# A nanobody against TsaE

The site on TsaE, a tRNA threonylcarbamoyladenosine biosynthesis protein from Chloroflexota, poses a largely polar problem. Its loops and helices present aspartates, an arginine and exposed backbone among a few prolines and leucines, so a binder has to replace the hydrogen bonds to water that it displaces. All structures and outcomes here are computed, not measured.

Target: MPILKPDELDIISISAEQTRRMGIRLGKLLSPGDVVCLSGDMGAGKTVFAAGIGQGWGTTHQVTSPTFNLVHAHRRQADHVIFYHLDCYRLERPSDADSIGLDDILDGDGVVVFEWPERIQPVLPKHRLWITFRVLDETRRNLIFQGNSPRYVDLITQFRESTYGV

Starting nanobody: QVQLVETGGGLVQPGGSLRLSCTASGFDIEYYSMTWYRQAPGKQRELVAVIIIGGSRTNYTDSVRGRFTISRDNTKNMVYLQMNSLKPEDTAVYYCNVGSPRSWGQGTQVTVSS

The two are predicted to dock like this:
């Protein structure tokens, strides 16, 4: 690619394992209050990537509540910051986010990863890292990163440097 | 080039107060969550306080909650840590930090000694 846009990164993952490893690299770069949105079709690798993010961030394995729960909260040993993984697939309206306490989550210092963020578009934080997943074939996925503020542009740059050395 | 320079440390008696300053250059702090960490001799660096991206929302580790206050001045590109009711356990080198791009300064020493 002759010129890279500083607010965008377009890459290919050749396997689920590579997708997970890319998630790990991103997770190591996240700071309190960061928001990551994972968009794309079912089976495109969003959950594999989210699991990688949690691992790179340092989550301890936690048993979630036995009741049905769209929100998965994870701790790490190093501090009080919570990692939230939210699957919005089954939300029908943005107001359904009230039942899961989204405003409390976003008012805190947690790291928040959304799957299917489009379902709650009007209540999403204005600034976030947006990653679009596209299926290319049985094993390959296209990941398109877009940052819409200086924080997330820098996050993309750091991810590119940690992954590709440039 | 991202740089963070911590100042304001010193020697203080228990119960005293100090105000730490962090001068940032190479980026606008307004668009980042900013943190204070501390590292006591022989211990791992621990998170102390955070002020969240784009706003004034803050959080603290339990041992300093109610005693320390993180704040920012976006026009001066500075972050502060007001430390009140200081205890010997607060003795450490204090660092401000931004997670992306990552940068650590030399820190500023705080010593609370009776």
């Amino acid at each position: 690619m002759p010129i890279l846009k500083p607010d965008e990164l377009d890459i290919i993952s050749i396997s689920a394992e590579q997708t997970r490893r890319m998630g790990i690299r991103l997770g190591k770069l996240l700071s309190p209050g960061d928001v990551v949105c994972l968009s794309g079709d079912m089976g495109a690798g969003k959950t594999v990537f989210a699991a990688g993010i949690g691992q790179g961030w340092g989550t301890t394995h936690q048993v979630t509540s036995p009741t049905f729960n769209l929100v998965h909260a994870h701790r790490r040993q190093a501090d009080h910051v919570i990692f939230y993984h939210l699957d919005c697939y089954r939300l029908e309206r943005p107001s359904d986010a009230d039942s899961i306490g989204l405003d409390d989550i976003l008012d805190g210092d947690g790291v928040v990863v959304f799957e299917w963020p489009e379902r709650i578009q009007p209540v999403l934080p204005k600034h976030r890292l947006w990653i679009t997943f596209r299926v290319l074939d049985e094993t390959r996925r296209n990941l398109i990163f877009q940052g819409n503020s200086p924080r997330y542009v820098d996050l993309i740059t750091q991810f590119r440097e940690s992954t590709y050395g440039v | 080039q991202v740089q963070l320079v911590e100042t304001g440390g010193g020697l203080v008696q228990p119960g005293g107060s100090l105000r730490l300053s962090c001068t940032a250059s190479g980026f606008d702090i307004e668009y980042y969550s900013m943190t204070w960490y501390r590292q006591a001799p022989g211990k791992q660096r621990e998170l102390v306080a955070v002020i969240i991206i784009g706003g004034s929302r803050t959080n603290y580790t339990d041992s300093v909650r109610g005693r320390f206050t993180i704040s920012r001045d976006n026009t001066k590109n500075m972050v502060y840590l007001q430390m009140n009711s200081l205890k010997p356990e607060d003795t450490a080198v204090y660092y401000c930090n931004v997670g992306s791009p990552r940068s650590w300064g030399q820190g500023t020493q705080v010593t609370v000694s009776s």

Numbering is sequential along each chain and follows no antibody scheme.

1. The first candidate makes I to M at position 52 in CDR2 and S to G at position 100 in CDR3. The isoleucine rests on target D109, while the serine hydrogen-bonds to target R151, Q158 and the L155 backbone. The binder bearing these substitutions is predicted to stick worse than the starting design. M52 reaches target G33 as well as D109, and the G100 backbone bonds to target S31. These gains probably fail to repay the lost serine bonds and a lost bond from binder Y32 to target D154.

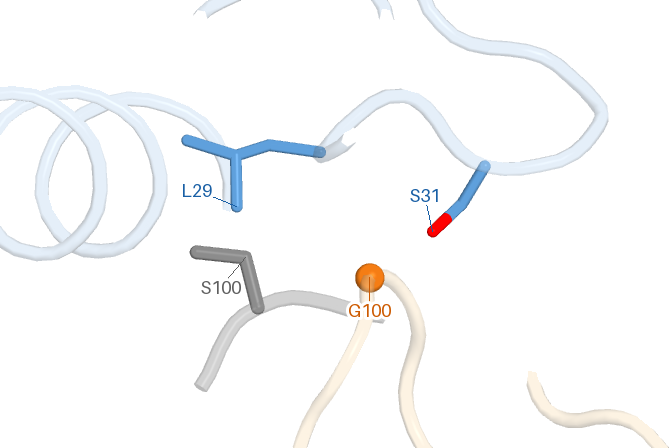
S to G at position 100 near target L29 and S31, with the old binder laid onto the new pose (old side chain gray, new orange, target blue). Only one of the repeated predictions is pictured each time, with dashes for its possible hydrogen bonds; the text goes by what most predictions agree on, which may be fewer bonds.

2. Next come S to N at position 33 in CDR1 and, in CDR2, R to D at position 57 and N to L at position 59. The serine bonds to the target's P32 backbone, the arginine forms a salt bridge with its D107, and the asparagine bonds to its D109. This variant is modelled to associate far less readily than the starting design. No reliable pose emerges, and a carboxylate facing an acidic patch is one plausible cause.

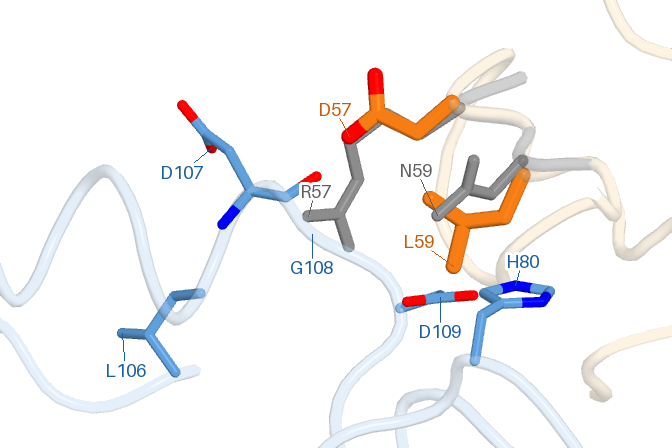
N to L at position 59 and R to D at position 57, overlaid on the earlier pose near target D107 and D109.

3. This candidate has Y to V at position 31, R to H at position 57 and P to S at position 101. The tyrosine lies on target P150, the arginine holds target D107 and the L106 backbone, and the proline grazes target D154 and Q158. The predicted effect on binding is strongly detrimental relative to the start. The placement is uncertain, but histidine probably lacks the reach and charge to stand in for arginine.

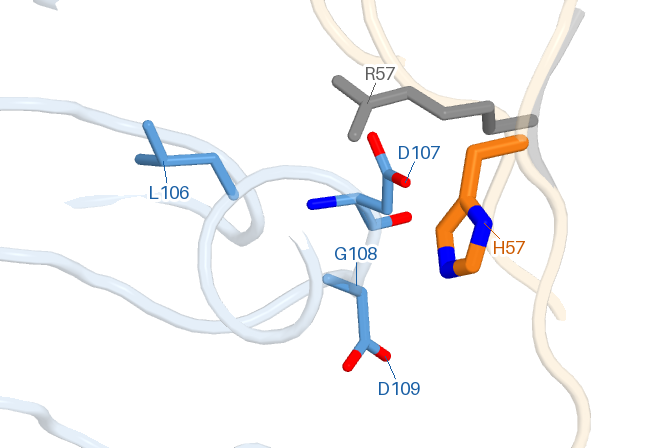
R to H at position 57, overlaid on the earlier pose near target L106 and D107.

4. Here we have Y to H at position 32 and S to Q at position 100. The tyrosine covers target P150, R151 and D154 and bonds to D154, beside the serine's bonds to R151 and Q158. With this variant, interaction is expected to be heavily disfavoured compared with the start. There is no dependable pose, perhaps because both substitutions disturb the hold on the same helix.

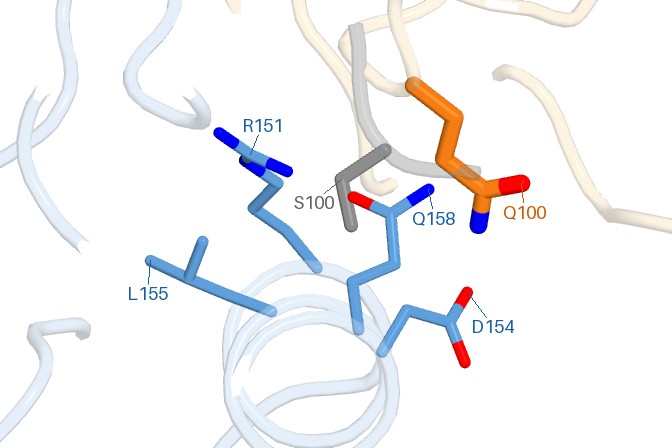
S to Q at position 100, overlaid on the earlier pose near target R151 and Q158.

5. Now take Y to M at position 31 and R to K at position 102. The tyrosine sits against target P150, and the arginine bonds to the target's K28 backbone. My read of the prediction is probably a large loss in affinity from the start. The model settles on no clear pose, so contacts cannot explain why such mild substitutions cost so much.

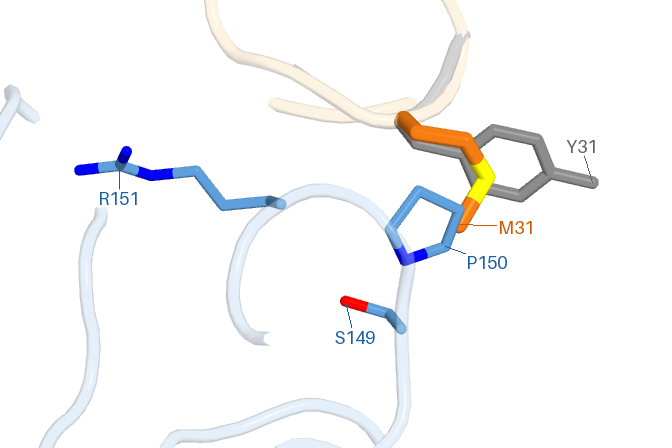
Y to M at position 31, overlaid on the earlier pose near target P150.

6. This candidate pairs S to Y at position 33 with S to H at position 100. The first serine bonds to the target's P32 backbone, the second to its R151, L155 and Q158. The binder bearing them is predicted to stick far worse than the start. It cannot be placed reliably, and I suspect rings do not fit where small hydroxyls approach the target closely.

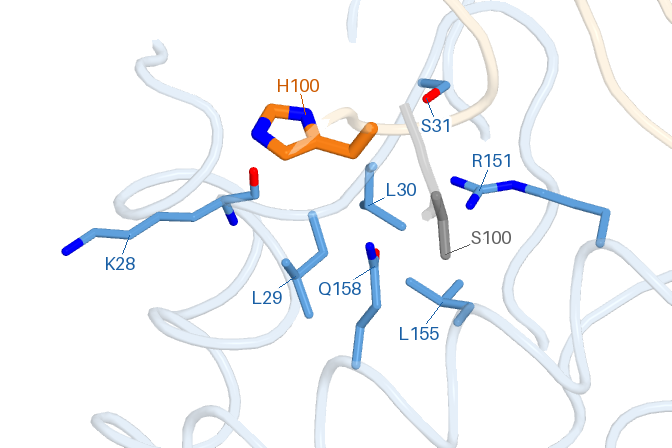
S to H at position 100, overlaid on the earlier pose near target R151, L155 and Q158.

7. The substitutions are Y to I at position 31, Y to V at position 32 and S to W at position 100. The original residues all meet the target helix running from P150 to Q158. This variant is computed to associate far less readily than the start. Its pose is unresolved, though branched side chains may cover the helix poorly and tryptophan may crowd it.

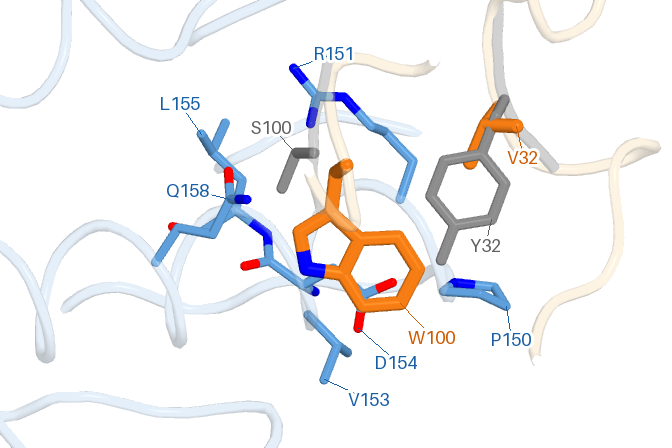
S to W at position 100 and Y to V at position 32, overlaid on the earlier pose near target R151 and D154.

8. Next are Y to F at position 31, I to Y at position 53 and G to N at position 99. The tyrosine lies on target P150, the isoleucine just brushes target R151, and the glycine skims target S31, R151 and Q158. The predicted effect on binding is strongly favorable relative to the start, and this becomes the best design so far. F31 stays on target P150. Y53 lies against target H127 and Y152, bonding to the H127 backbone and to Y152, while N99 bonds to the target's L30 backbone. Framework L47 also picks up target D79. Engaging two nearly idle positions probably explains the gain, though no substitution is tested alone.

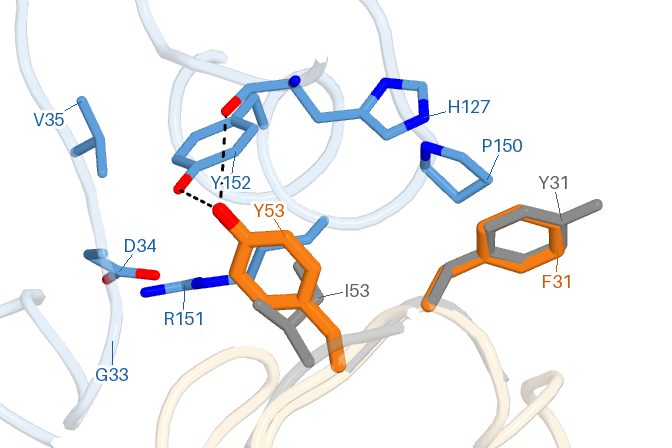
I to Y at position 53 and Y to F at position 31, with target H127, P150 and Y152.

9. On that background come F to Y at position 31, N to G at position 99 and S to D at position 100. The phenylalanine touches target P150, the asparagine bonds to target L30, and the serine to target R151 and Q158. Interaction is expected to be strongly disfavoured compared with candidate 8. Y31 keeps the proline contact, but G99 and D100 hardly reach the target. Lost CDR3 hydrogen bonds are the likely cause, and target D154 may repel the new aspartate.

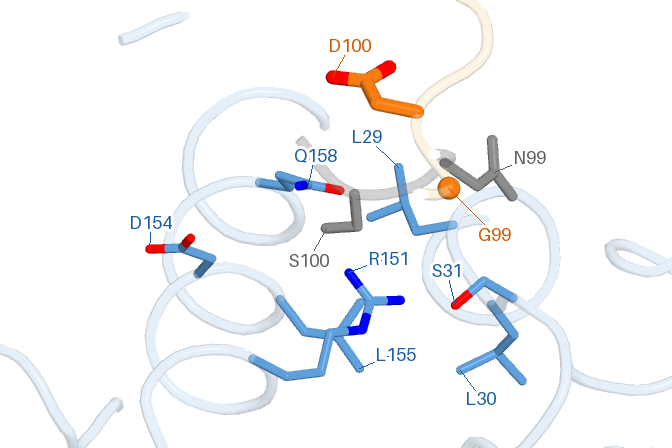
S to D at position 100 and N to G at position 99, with target L30, R151 and Q158.

10. This candidate makes Y to H at position 32, S to T at position 33 and N to F at position 99. The tyrosine spans target P150, R151 and D154, and the other two bond to target backbone at P32 and L30. I read the prediction as probably a large drop in affinity from candidate 8. The pose is not trustworthy, but phenylalanine cannot replace a side-chain hydrogen bond, and histidine may cover too little helix.

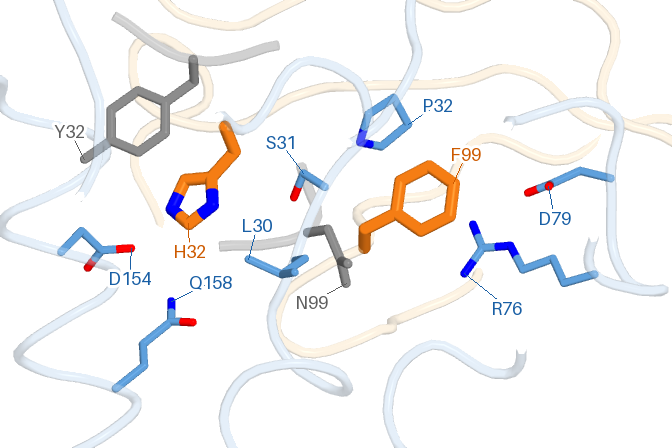
N to F at position 99 and Y to H at position 32, with target L30, P32 and D154.

11. Here the substitutions are S to G at position 33, N to D at position 59 and S to G at position 100. The old residues bond respectively to the target's P32 backbone, its D109, and its R151 and Q158. This binder is predicted to stick far worse than candidate 8. No convincing pose results, plausibly because the hydroxyls are gone and a negative charge would face target D109.

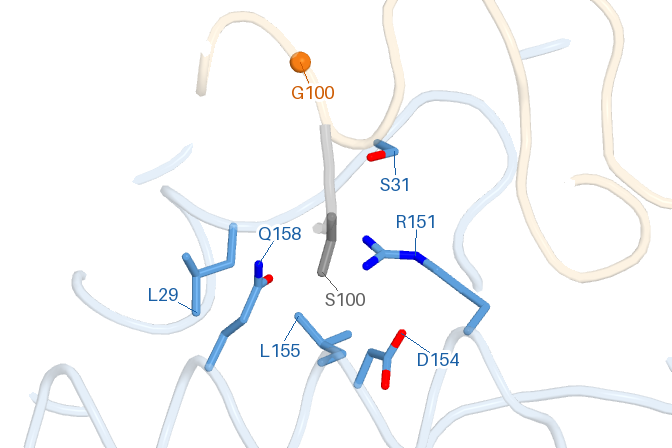
S to G at position 100, overlaid on the earlier pose near target R151 and Q158.

12. Within CDR3 we have N to G at position 99 and R to Y at position 102. The old residues bond to target backbone at L30 and K28. The variant is modelled to associate far less readily than candidate 8. G99 and Y102 make only glancing contacts, and binder I52 leaves target P32, suggesting a looser hold along this stretch of the target.

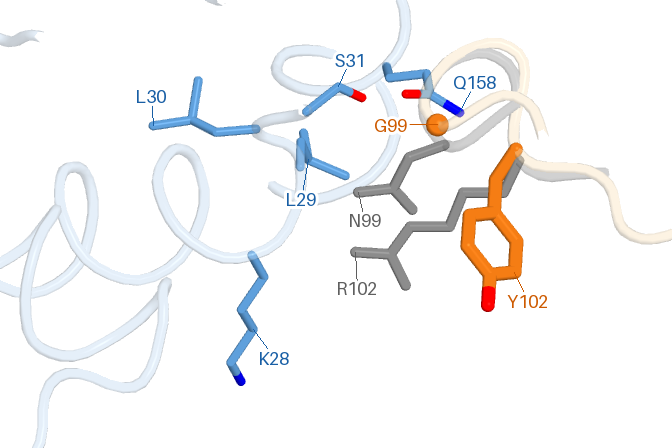
N to G at position 99 and R to Y at position 102, with target K28, L30 and Q158.

13. This candidate combines F to M at position 31 with R to K at position 102. The ring rests on target P150, and the arginine bonds to the target's K28 backbone. The computed effect on binding is strongly detrimental against candidate 8. M31 still touches the proline, but K102 finds no stable partner, and Y53 loses its bond to target H127 while gaining contact with target R151. Lysine may be a poor match for arginine's reach and bonding geometry, though the missing ring could also matter.

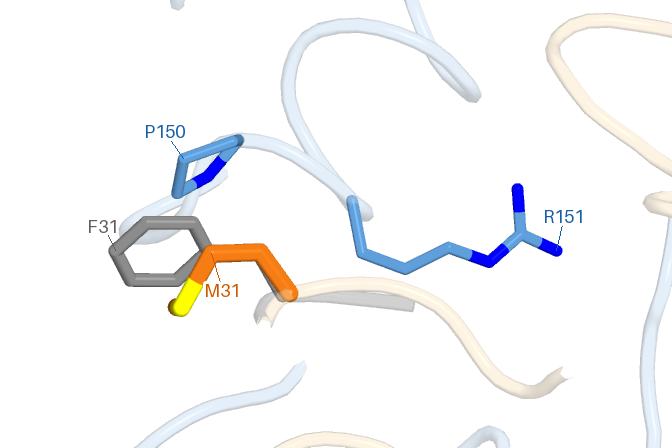
F to M at position 31, with target P150 and R151.

14. Now consider N to G at position 59 and N to D at position 99. The first asparagine bonds to target D109, the second to the target's L30 backbone. Interaction is expected to be favoured over candidate 8, making this the best design so far. G59 only grazes target H80 and D109, while D99 bonds to target S31. A carboxylate may suit that loop well, and the old bond to D109 appears dispensable here, but the contacts do not show which substitution brings the gain.

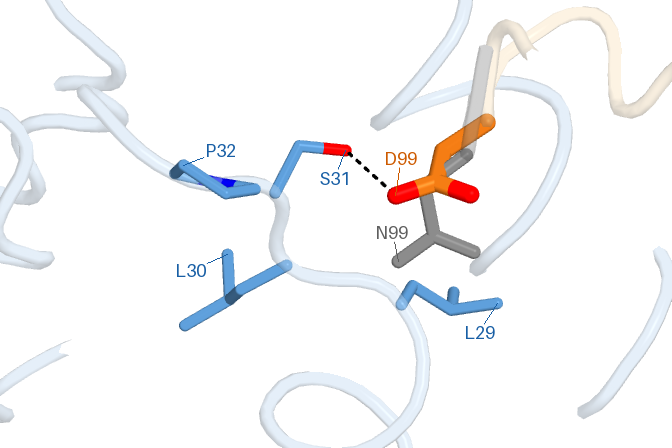
N to D at position 99, with target L30 and S31.

15. Built on that design are Y to L at position 32, R to I at position 57 and P to S at position 101. The tyrosine covers target P150, R151 and D154, and the proline brushes D154. The arginine lies on target D107 and bonds to the L106 and G108 backbone. My read of the model is probably a large loss in affinity against candidate 14. The pose is uncertain, but aliphatic side chains cannot supply the hydrogen bonds of tyrosine and arginine, which likely contributes.

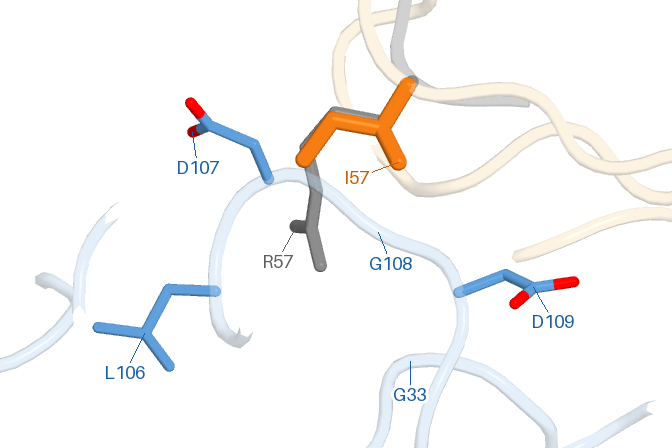
R to I at position 57, overlaid on the earlier pose near target L106, D107 and G108.

16. This candidate has Y to W at position 32 and R to A at position 57. The tyrosine bonds to target D154, and the arginine to target backbone at L106 and G108. The binder bearing these substitutions is predicted to stick far worse than candidate 14. It has no reliable placement, presumably because alanine cannot reach the backbone, tryptophan fits the helix poorly, or both.

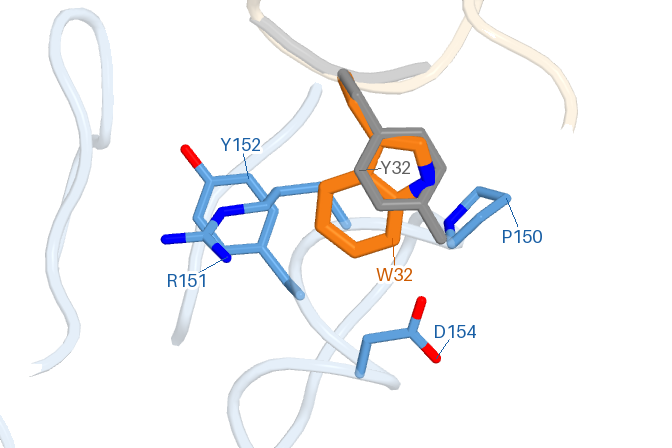
Y to W at position 32, overlaid on the earlier pose near target P150, R151 and D154.

The best design overall is candidate 14, which has a confidently modelled interface and is predicted to bind far better than the start. It carries Y to F at position 31, I to Y at position 53, N to G at position 59 and G to D at position 99.

Final nanobody: QVQLVETGGGLVQPGGSLRLSCTASGFDIEFYSMTWYRQAPGKQRELVAVIIYGGSRTGYTDSVRGRFTISRDNTKNMVYLQMNSLKPEDTAVYYCNVDSPRSWGQGTQVTVSS

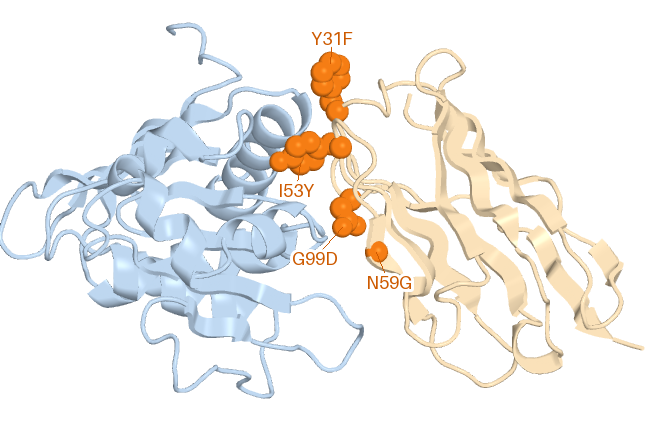
The final complex, with the target pale blue, the binder pale orange and side chains that differ from the start as orange spheres.

Because substitutions always come in groups, preferences at single positions are inferences. The predictions favor aromatic rings on the binder around the start of the target's P150 helix: phenylalanine or tyrosine at 31 on the proline, tyrosine at 32 reaching D154, and tyrosine at 53 bonding to H127 and Y152. They favor small serines at binder positions 33 and 100, an arginine at 57 against the target's acidic D107 region, and hydrophobic V50 and I52 over target P32. Position 99 does best with a short polar side chain for the target's L30 and S31, particularly aspartate alongside glycine at 59. Binder R102 is worth keeping, since every candidate replacing it fares much worse, although it is not among the final design's main contacts. The predictions argue against bulk or glycine at 33 and 100, negative charge at 57, 59 or 100, aliphatic replacements for the CDR1 rings, and giving up either Y32 or R57.